# Fitting a minibinder to a gamma-glutamylcyclotransferase

How does a small protein grip a surface where oily side chains sit among charged ones? This largely helical site on a gamma-glutamylcyclotransferase from Vibrionaceae mixes leucine, phenylalanine and methionine with glutamate and arginine. A binder has to cover the first group without stranding the second away from water.

The target sequence: MFYYFAYGSCMNLASLSDTLGVDVKTHVLGLSYLNDYKLKFNYPSIDFDYHYCNIAQAPNRRVEGTLFLLPDSALEPLREREEYWEGRYDEIQIQVTCDGKTYHDVLTYQAKAVADEEIFPGERYLGLLEQGLFDAQVSEQYHTEVMRHINRLHQEYKQTQVSAGPT

The starting 77-residue minibinder: DEDEDEKNKSAARFSLLLYSLLDEAEEEIPGLSPEEAETAESLMSLLKKAYRENPDALRFLFSLFDDDDDDDDDDGV

All structures and binding outcomes here are predictions, with no experimental measurements behind them. A script chose the mutations, always in the binder, and each variant was compared with its parent, the best design up to that point.

## 1. Asn8Gln, Lys9Arg, Ala12Ile

With Asn8Gln, Lys9Arg and Ala12Ile, the variant was predicted to bind more poorly than its parent, and was discarded.

In the parent, these first-helix residues rested against the target: Asn8 on Gly127, Lys9 on Glu123 and Arg124, and Ala12 on Glu123 and Leu126. The variant could not be docked reliably, so its contacts are unknown. A branched isoleucine may have crowded the space that alanine occupied, though the three mutations cannot be separated.

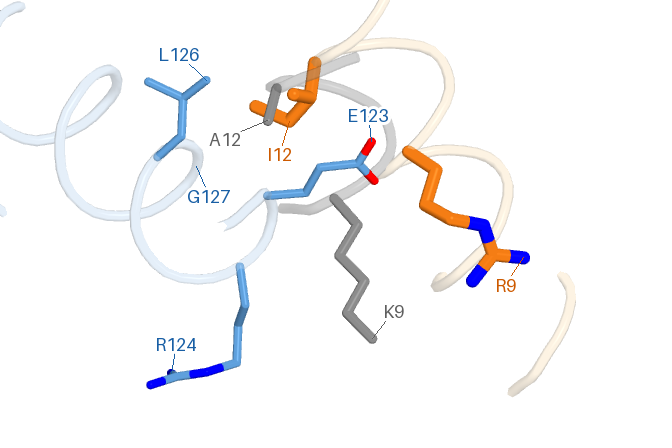
Ala12Ile and Lys9Arg near target Glu123, Arg124 and Leu126, with old side chains gray, new ones orange and target residues blue. Dashes in these pictures mark polar contacts in a single prediction; the text follows the consensus of the predictions, so the two can differ.

## 2. Arg13Lys, Tyr19Phe, Asp23Glu

After Arg13Lys, Tyr19Phe and Asp23Glu, the modelled interface was plausibly more stable, and this variant became the parent.

The binder shifted on the target. Lys13 still touched target Glu123, but without arginine's salt bridge. Tyr19 had lain against target Met147, Arg148 and Asn151, whereas Phe19 settled on Thr144 and Met147. Glu23 kept a hydrogen bond to target Asn151 and switched its salt bridge from Arg148 to Arg152. Elsewhere, binder Tyr51 gained a hydrogen bond to target Glu130. Losing the hydroxyl at position 19 may have suited the oily methionine, but the credit belongs to the set.

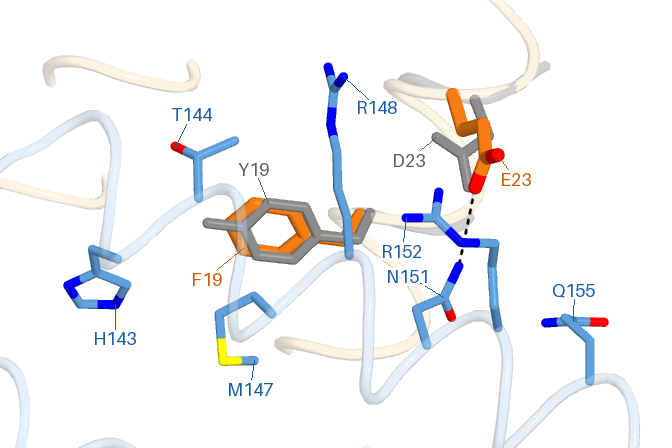
Tyr19Phe and Asp23Glu beside target Thr144, Met147, Arg148, Asn151 and Arg152.

## 3. Asp5Thr, Ala12Arg, Phe19Trp, Tyr51Ala

The binder received Asp5Thr, Ala12Arg, Phe19Trp and Tyr51Ala, and predicted binding declined sharply. The parent stayed.

No dependable binding orientation emerged. Tyr51, on the second helix, had hydrogen-bonded to target Glu130 and lain against Phe134 and His143, a reach that alanine lacks. Threonine could not replace the salt bridge from Asp5 to target Arg124, and positions 12 and 19 both grew at packed sites. Any of these could have contributed.

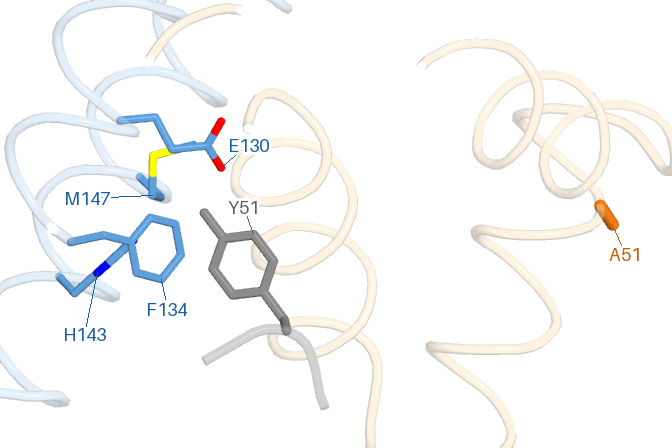
Tyr51Ala near target Glu130, Phe134 and His143, with the variant laid onto the parent's pose.

## 4. Asn8Tyr

The Asn8Tyr variant was predicted to bind far more strongly than its parent, and replaced it.

Asn8 had touched target Gly127 and Leu128. Tyrosine kept those contacts and added a hydrogen bond to Asn12 in a target loop. Glycine has no side chain, so it leaves room on a helix for a flat ring, and tyrosine's hydroxyl can reach a polar partner beyond. That pairing probably explains the gain, which came even though binder Glu23 lost its hydrogen bond to target Asn151.

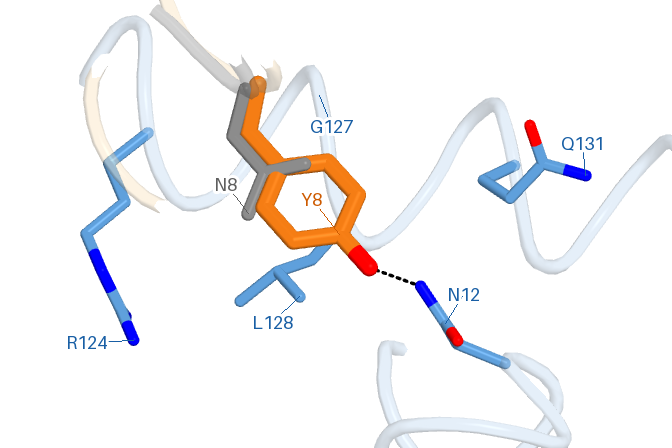
Asn8Tyr with target Asn12, Gly127 and Leu128.

## 5. Ala11Glu, Ala12Ser, Ser15Gly

Combining Ala11Glu, Ala12Ser and Ser15Gly greatly diminished predicted binding, so none was kept.

The variant had no reliable placement on the target. In the parent, Ala11 grazed target Glu130 and Ser15 hydrogen-bonded to it. The mutations would put a like charge near that glutamate while removing its hydroxyl partner. Glycine also tends to loosen helices, and serine at position 12 would bring a polar group against target Leu126.

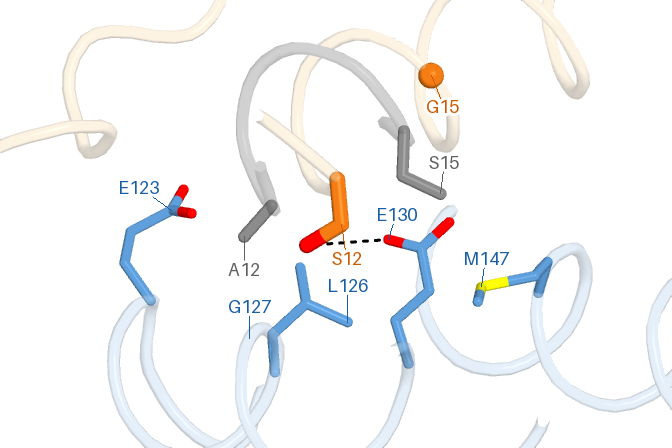
Ala12Ser and Ser15Gly facing target Glu123, Leu126 and Glu130.

## 6. Asp5Asn, Ser20His, Arg59Gln

Asp5Asn, Ser20His and Arg59Gln gave what was likely a much poorer binder, and the parent was retained.

Asn5 held target Arg124 by a hydrogen bond in place of a salt bridge. Ser20 had only brushed target Asn151, while His20 hydrogen-bonded to Gln155. Gln59 gave up arginine's faint contact with target Glu130 and Phe134. The binder also moved, and its Tyr51 came away from target Glu130 and His143. That loss may have outweighed the new hydrogen bonds.

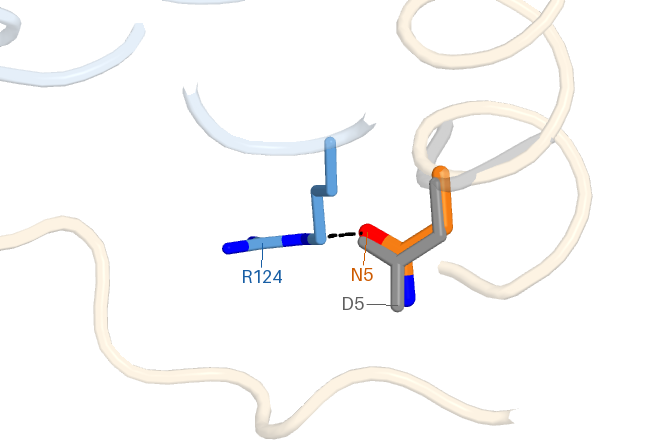
Asp5Asn beside target Arg124.

## 7. Leu16Val, Lys48Met, Arg52Thr, Arg59Glu

With Leu16Val, Lys48Met, Arg52Thr and Arg59Glu, the modelled interface was plausibly less stable. The variant was set aside.

Leu16 had nestled among target Phe120, Leu126, Asn151 and His154, but the shorter valine reached only His154. Lys48 had formed a salt bridge with target Glu140, and Arg52 had hydrogen-bonded to the backbone of Val138. In the shifted complex, Met48 lay on target Glu130 and His143, Thr52 lay on Gln131 and Phe134, and Glu59 had no lasting contact. Binder Tyr51 again lost target Glu130, so the cost was probably spread over both helices.

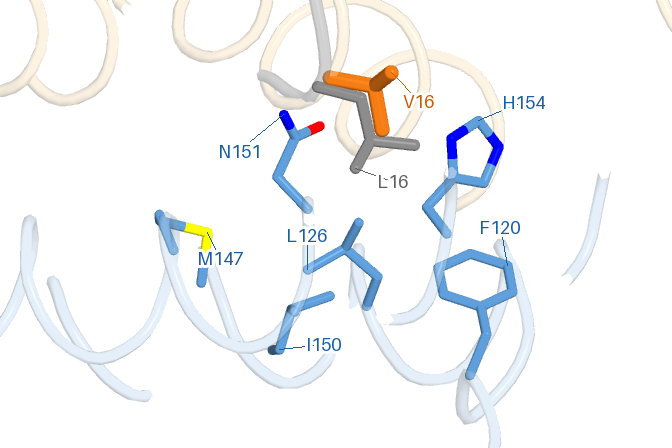
Leu16Val among target Phe120, Leu126, Asn151 and His154.

## 8. Asp5Asn, Pro30Lys, Lys48Leu, Gly76Tyr

The mutations were Asp5Asn, Pro30Lys, Lys48Leu and Gly76Tyr, and the predicted outcome was an improvement. All four passed into the new parent.

Leu48 stayed against target Glu140 without the salt bridge, Asn5 hydrogen-bonded to target Arg124, and binder Arg52 gained contact with target Phe134. Exposed salt bridges often contribute little, since water competes for both charges. Positions 30 and 76 made no stable target contact, though replacing proline could have steadied the first helix. No single cause was isolated, but Asp5Asn alone now seemed an unlikely explanation for variant 6.

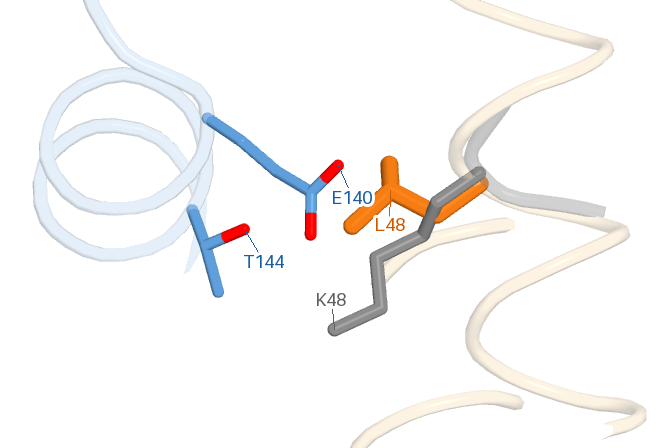
Lys48Leu near target Glu140 and Thr144.

## 9. Asn5His, Lys9Arg, Phe19Met, Arg52His

A variant carrying Asn5His, Lys9Arg, Phe19Met and Arg52His was predicted to bind about as strongly as the parent, which stayed in place.

His5 touched target Arg124 without a hydrogen bond, and Arg9 kept lysine's contacts. Met19 left target His143 and Thr144, but held Met147 and reached Asn151. His52 lost target Phe134 while preserving arginine's hydrogen bonds to His143 and the Val138 backbone. Binder Arg59 also gained a salt bridge to target Glu130. The replacements apparently did similar jobs, or their effects cancelled.

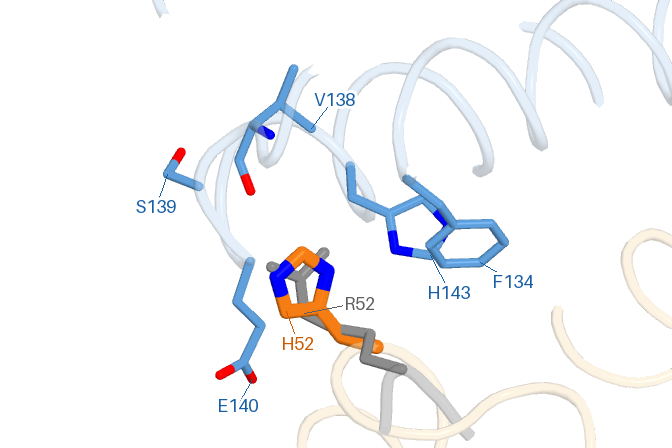
Arg52His beside target Phe134, Val138, Glu140 and His143.

## 10. Asn5Asp, Lys13Arg, Leu46Ala, Leu64Phe

Asn5Asp, Lys13Arg, Leu46Ala and Leu64Phe together preserved predicted binding, and the parent was unchanged.

The two reversions restored salt bridges, from Asp5 to target Arg124 and from Arg13 to target Glu123. Positions 46 and 64 stayed off the interface. Unless those mutations masked a gain, the charge pairs added little over the contacts already there.

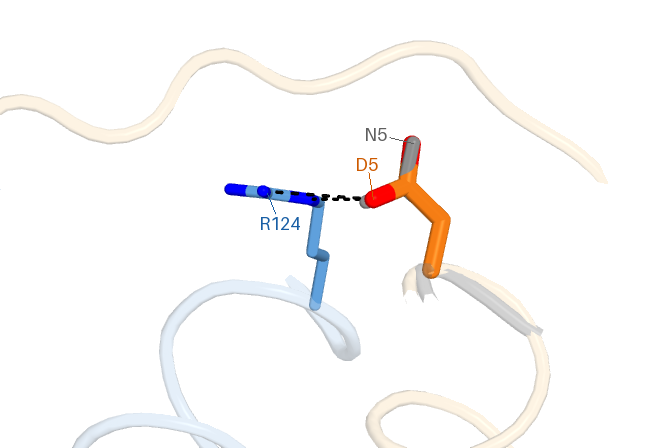
Asn5Asp next to target Arg124.

## 11. Gly31Ala

Gly31Ala yielded a binder likely on par with the parent, and was not adopted.

Neither residue engaged the target. Alanine generally favors a helix more than glycine does, but any such benefit in the first helix did not show in predicted binding.

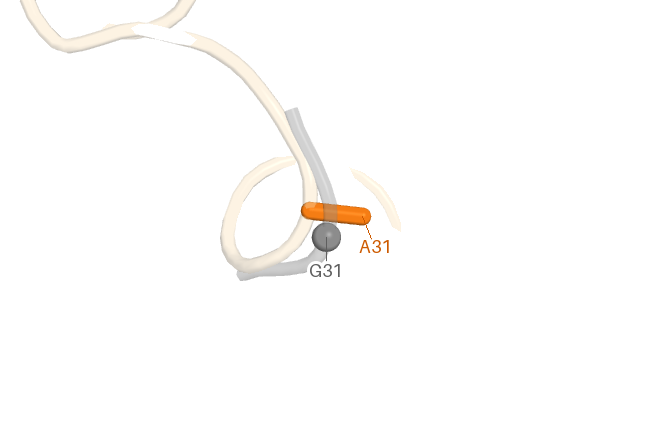
Gly31Ala, with no target residue close enough to draw.

## 12. Asp69Gly

After Asp69Gly, the modelled interface was plausibly as stable as before, so the parent was kept.

This position lay in the binder's acidic tail and had no persistent target partner in either form. Removing one charge there seemed to matter little.

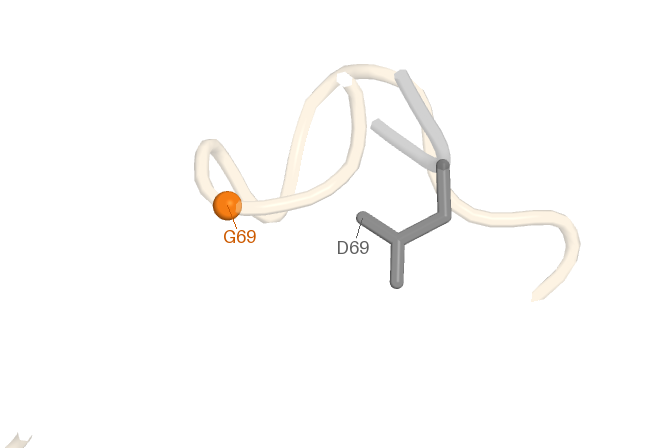
Asp69Gly, with the parent laid onto the new pose and no target residue near enough to show.

## 13. Ser10Leu, Ala11Ser, Asp56Leu

Ser10Leu, Ala11Ser and Asp56Leu were introduced, and predicted binding declined. They went no further.

None of the original residues held the target steadily, nor did either leucine. Ser11 gained a hydrogen bond to target Glu130. Meanwhile, binder Phe19 traded target His143 for Arg148 and Asn151, Leu48 lost target Glu140, and Arg52 lost target Phe134. Looser second-helix packing may have outweighed the added bond, although the contacts do not reveal which mutation caused it.

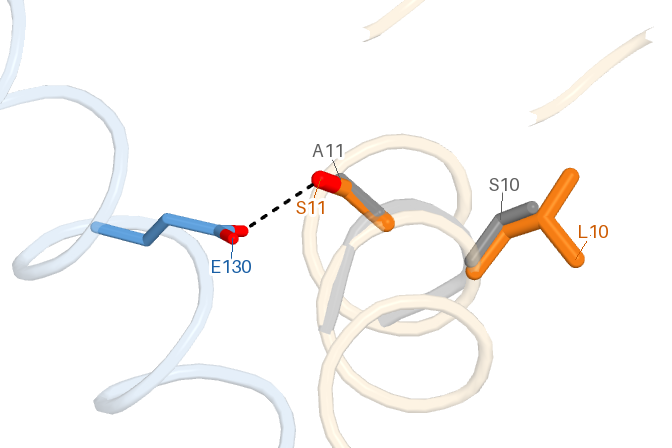
Ala11Ser and Ser10Leu, with target Glu130.

## 14. Leu16Ala

The Leu16Ala variant was predicted to bind less strongly than the parent, and was dropped.

Alanine lost target Phe120 and Leu126 and only skimmed Asn151 and His154. This single mutation isolated what the valine in variant 7 had suggested: the partly hydrophobic patch appears to need leucine's reach.

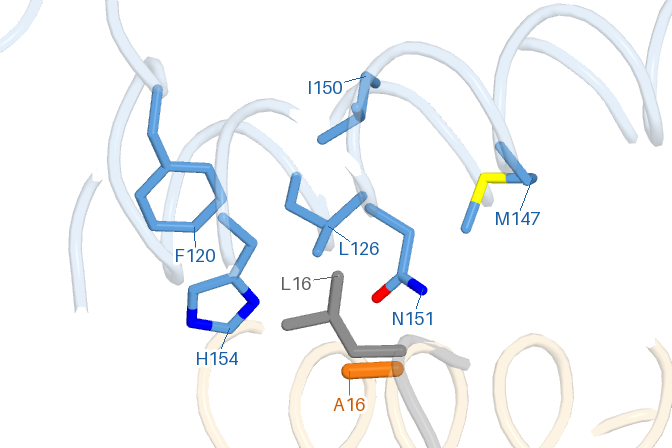
Leu16Ala facing target Phe120, Leu126, Asn151 and His154.

## 15. Asn5Trp, Lys9Gln, Tyr51Ile, Arg52Glu

Asn5Trp, Lys9Gln, Tyr51Ile and Arg52Glu diminished predicted binding severely, leaving the parent in place.

The complex could not be modelled with confidence. Isoleucine lacks the hydroxyl that Tyr51 offered target Glu130. Glutamate at position 52 could not donate to the target's Val138 backbone and might repel Glu140. The other two mutations altered residues lying on target Arg124, so the blame remained shared.

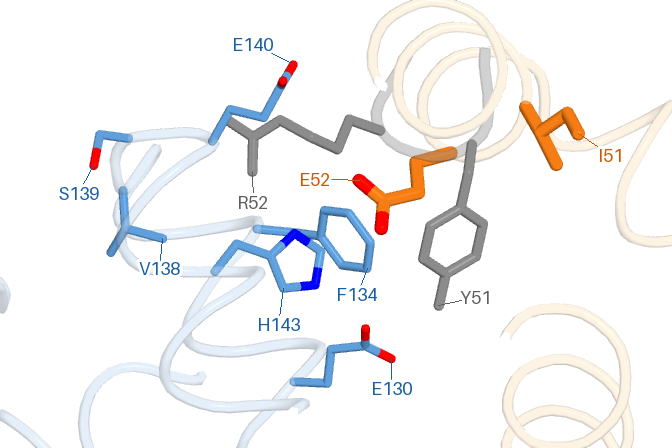
Arg52Glu and Tyr51Ile near target Glu130, Phe134, Val138, Glu140 and His143, with the variant laid onto the parent's pose.

## 16. Ala12Lys, Leu48Met, Arg52His

With Ala12Lys, Leu48Met and Arg52His, the variant was likely a far poorer binder, and was not kept.

The binder slid. Lys12 lost alanine's packing on target Leu126 and made only glancing contact with Glu123 and Glu130. Met48 left target Glu140 and just grazed Thr144. His52 hydrogen-bonded to target Thr144 instead of Val138 and His143, and binder Asn5 and Lys9 lost their packing on target Arg124. Since His52 had been tolerated in variant 9, crowding by Lys12 is a reasonable but unproven suspect.

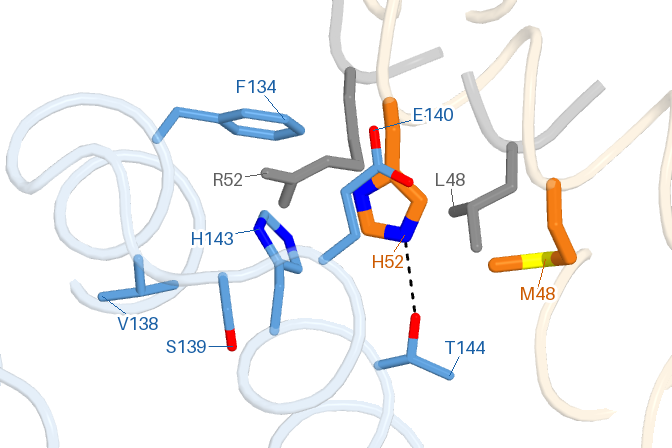
Arg52His and Leu48Met near target Val138, Glu140, His143 and Thr144.

## The resulting design

Variant 8 was the best overall, with a confidently modelled interface and far better predicted binding than the start. It carried Asp5Asn, Asn8Tyr, Arg13Lys, Tyr19Phe, Asp23Glu, Pro30Lys, Lys48Leu and Gly76Tyr.

Its sequence: DEDENEKYKSAAKFSLLLFSLLEEAEEEIKGLSPEEAETAESLMSLLLKAYRENPDALRFLFSLFDDDDDDDDDDYV

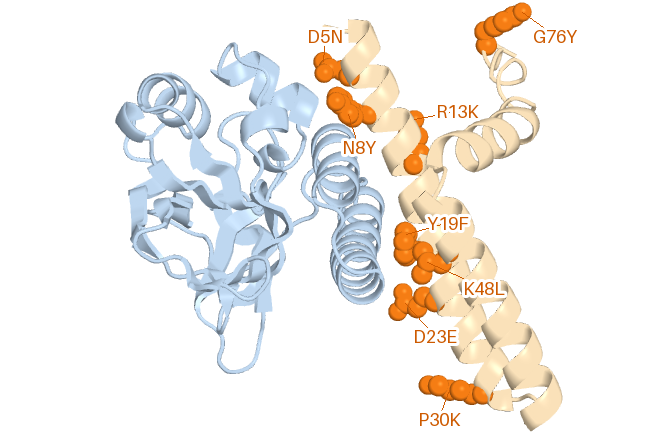
The final complex, with the target pale blue, the binder pale orange and side chains that differ from the start as orange spheres.

## What this target wants

On the binder's first helix, the predictions favor tyrosine at position 8, covering target Gly127 and Leu128 and bonding to the target's Asn12, and leucine at 16, reaching target Phe120 and Leu126. These two have support from single mutations. Grouped mutations suggest alanine at 12, a serine hydroxyl at 15 for target Glu130, and phenylalanine or methionine at 19 against target Met147.

On the second helix, they favor Tyr51 for target Glu130, Phe134 and His143, and a hydrogen-bond donor at 52, such as arginine or histidine, for the target's Val138 backbone. Leucine served at 48, and salt bridges from positions 5, 13 and 48 appeared dispensable.

The predictions argue against shortening Leu16 and, more tentatively, against replacing Ala12 or Tyr51, or placing acidic side chains at binder positions 11 and 52, near the target's Glu130 and Glu140.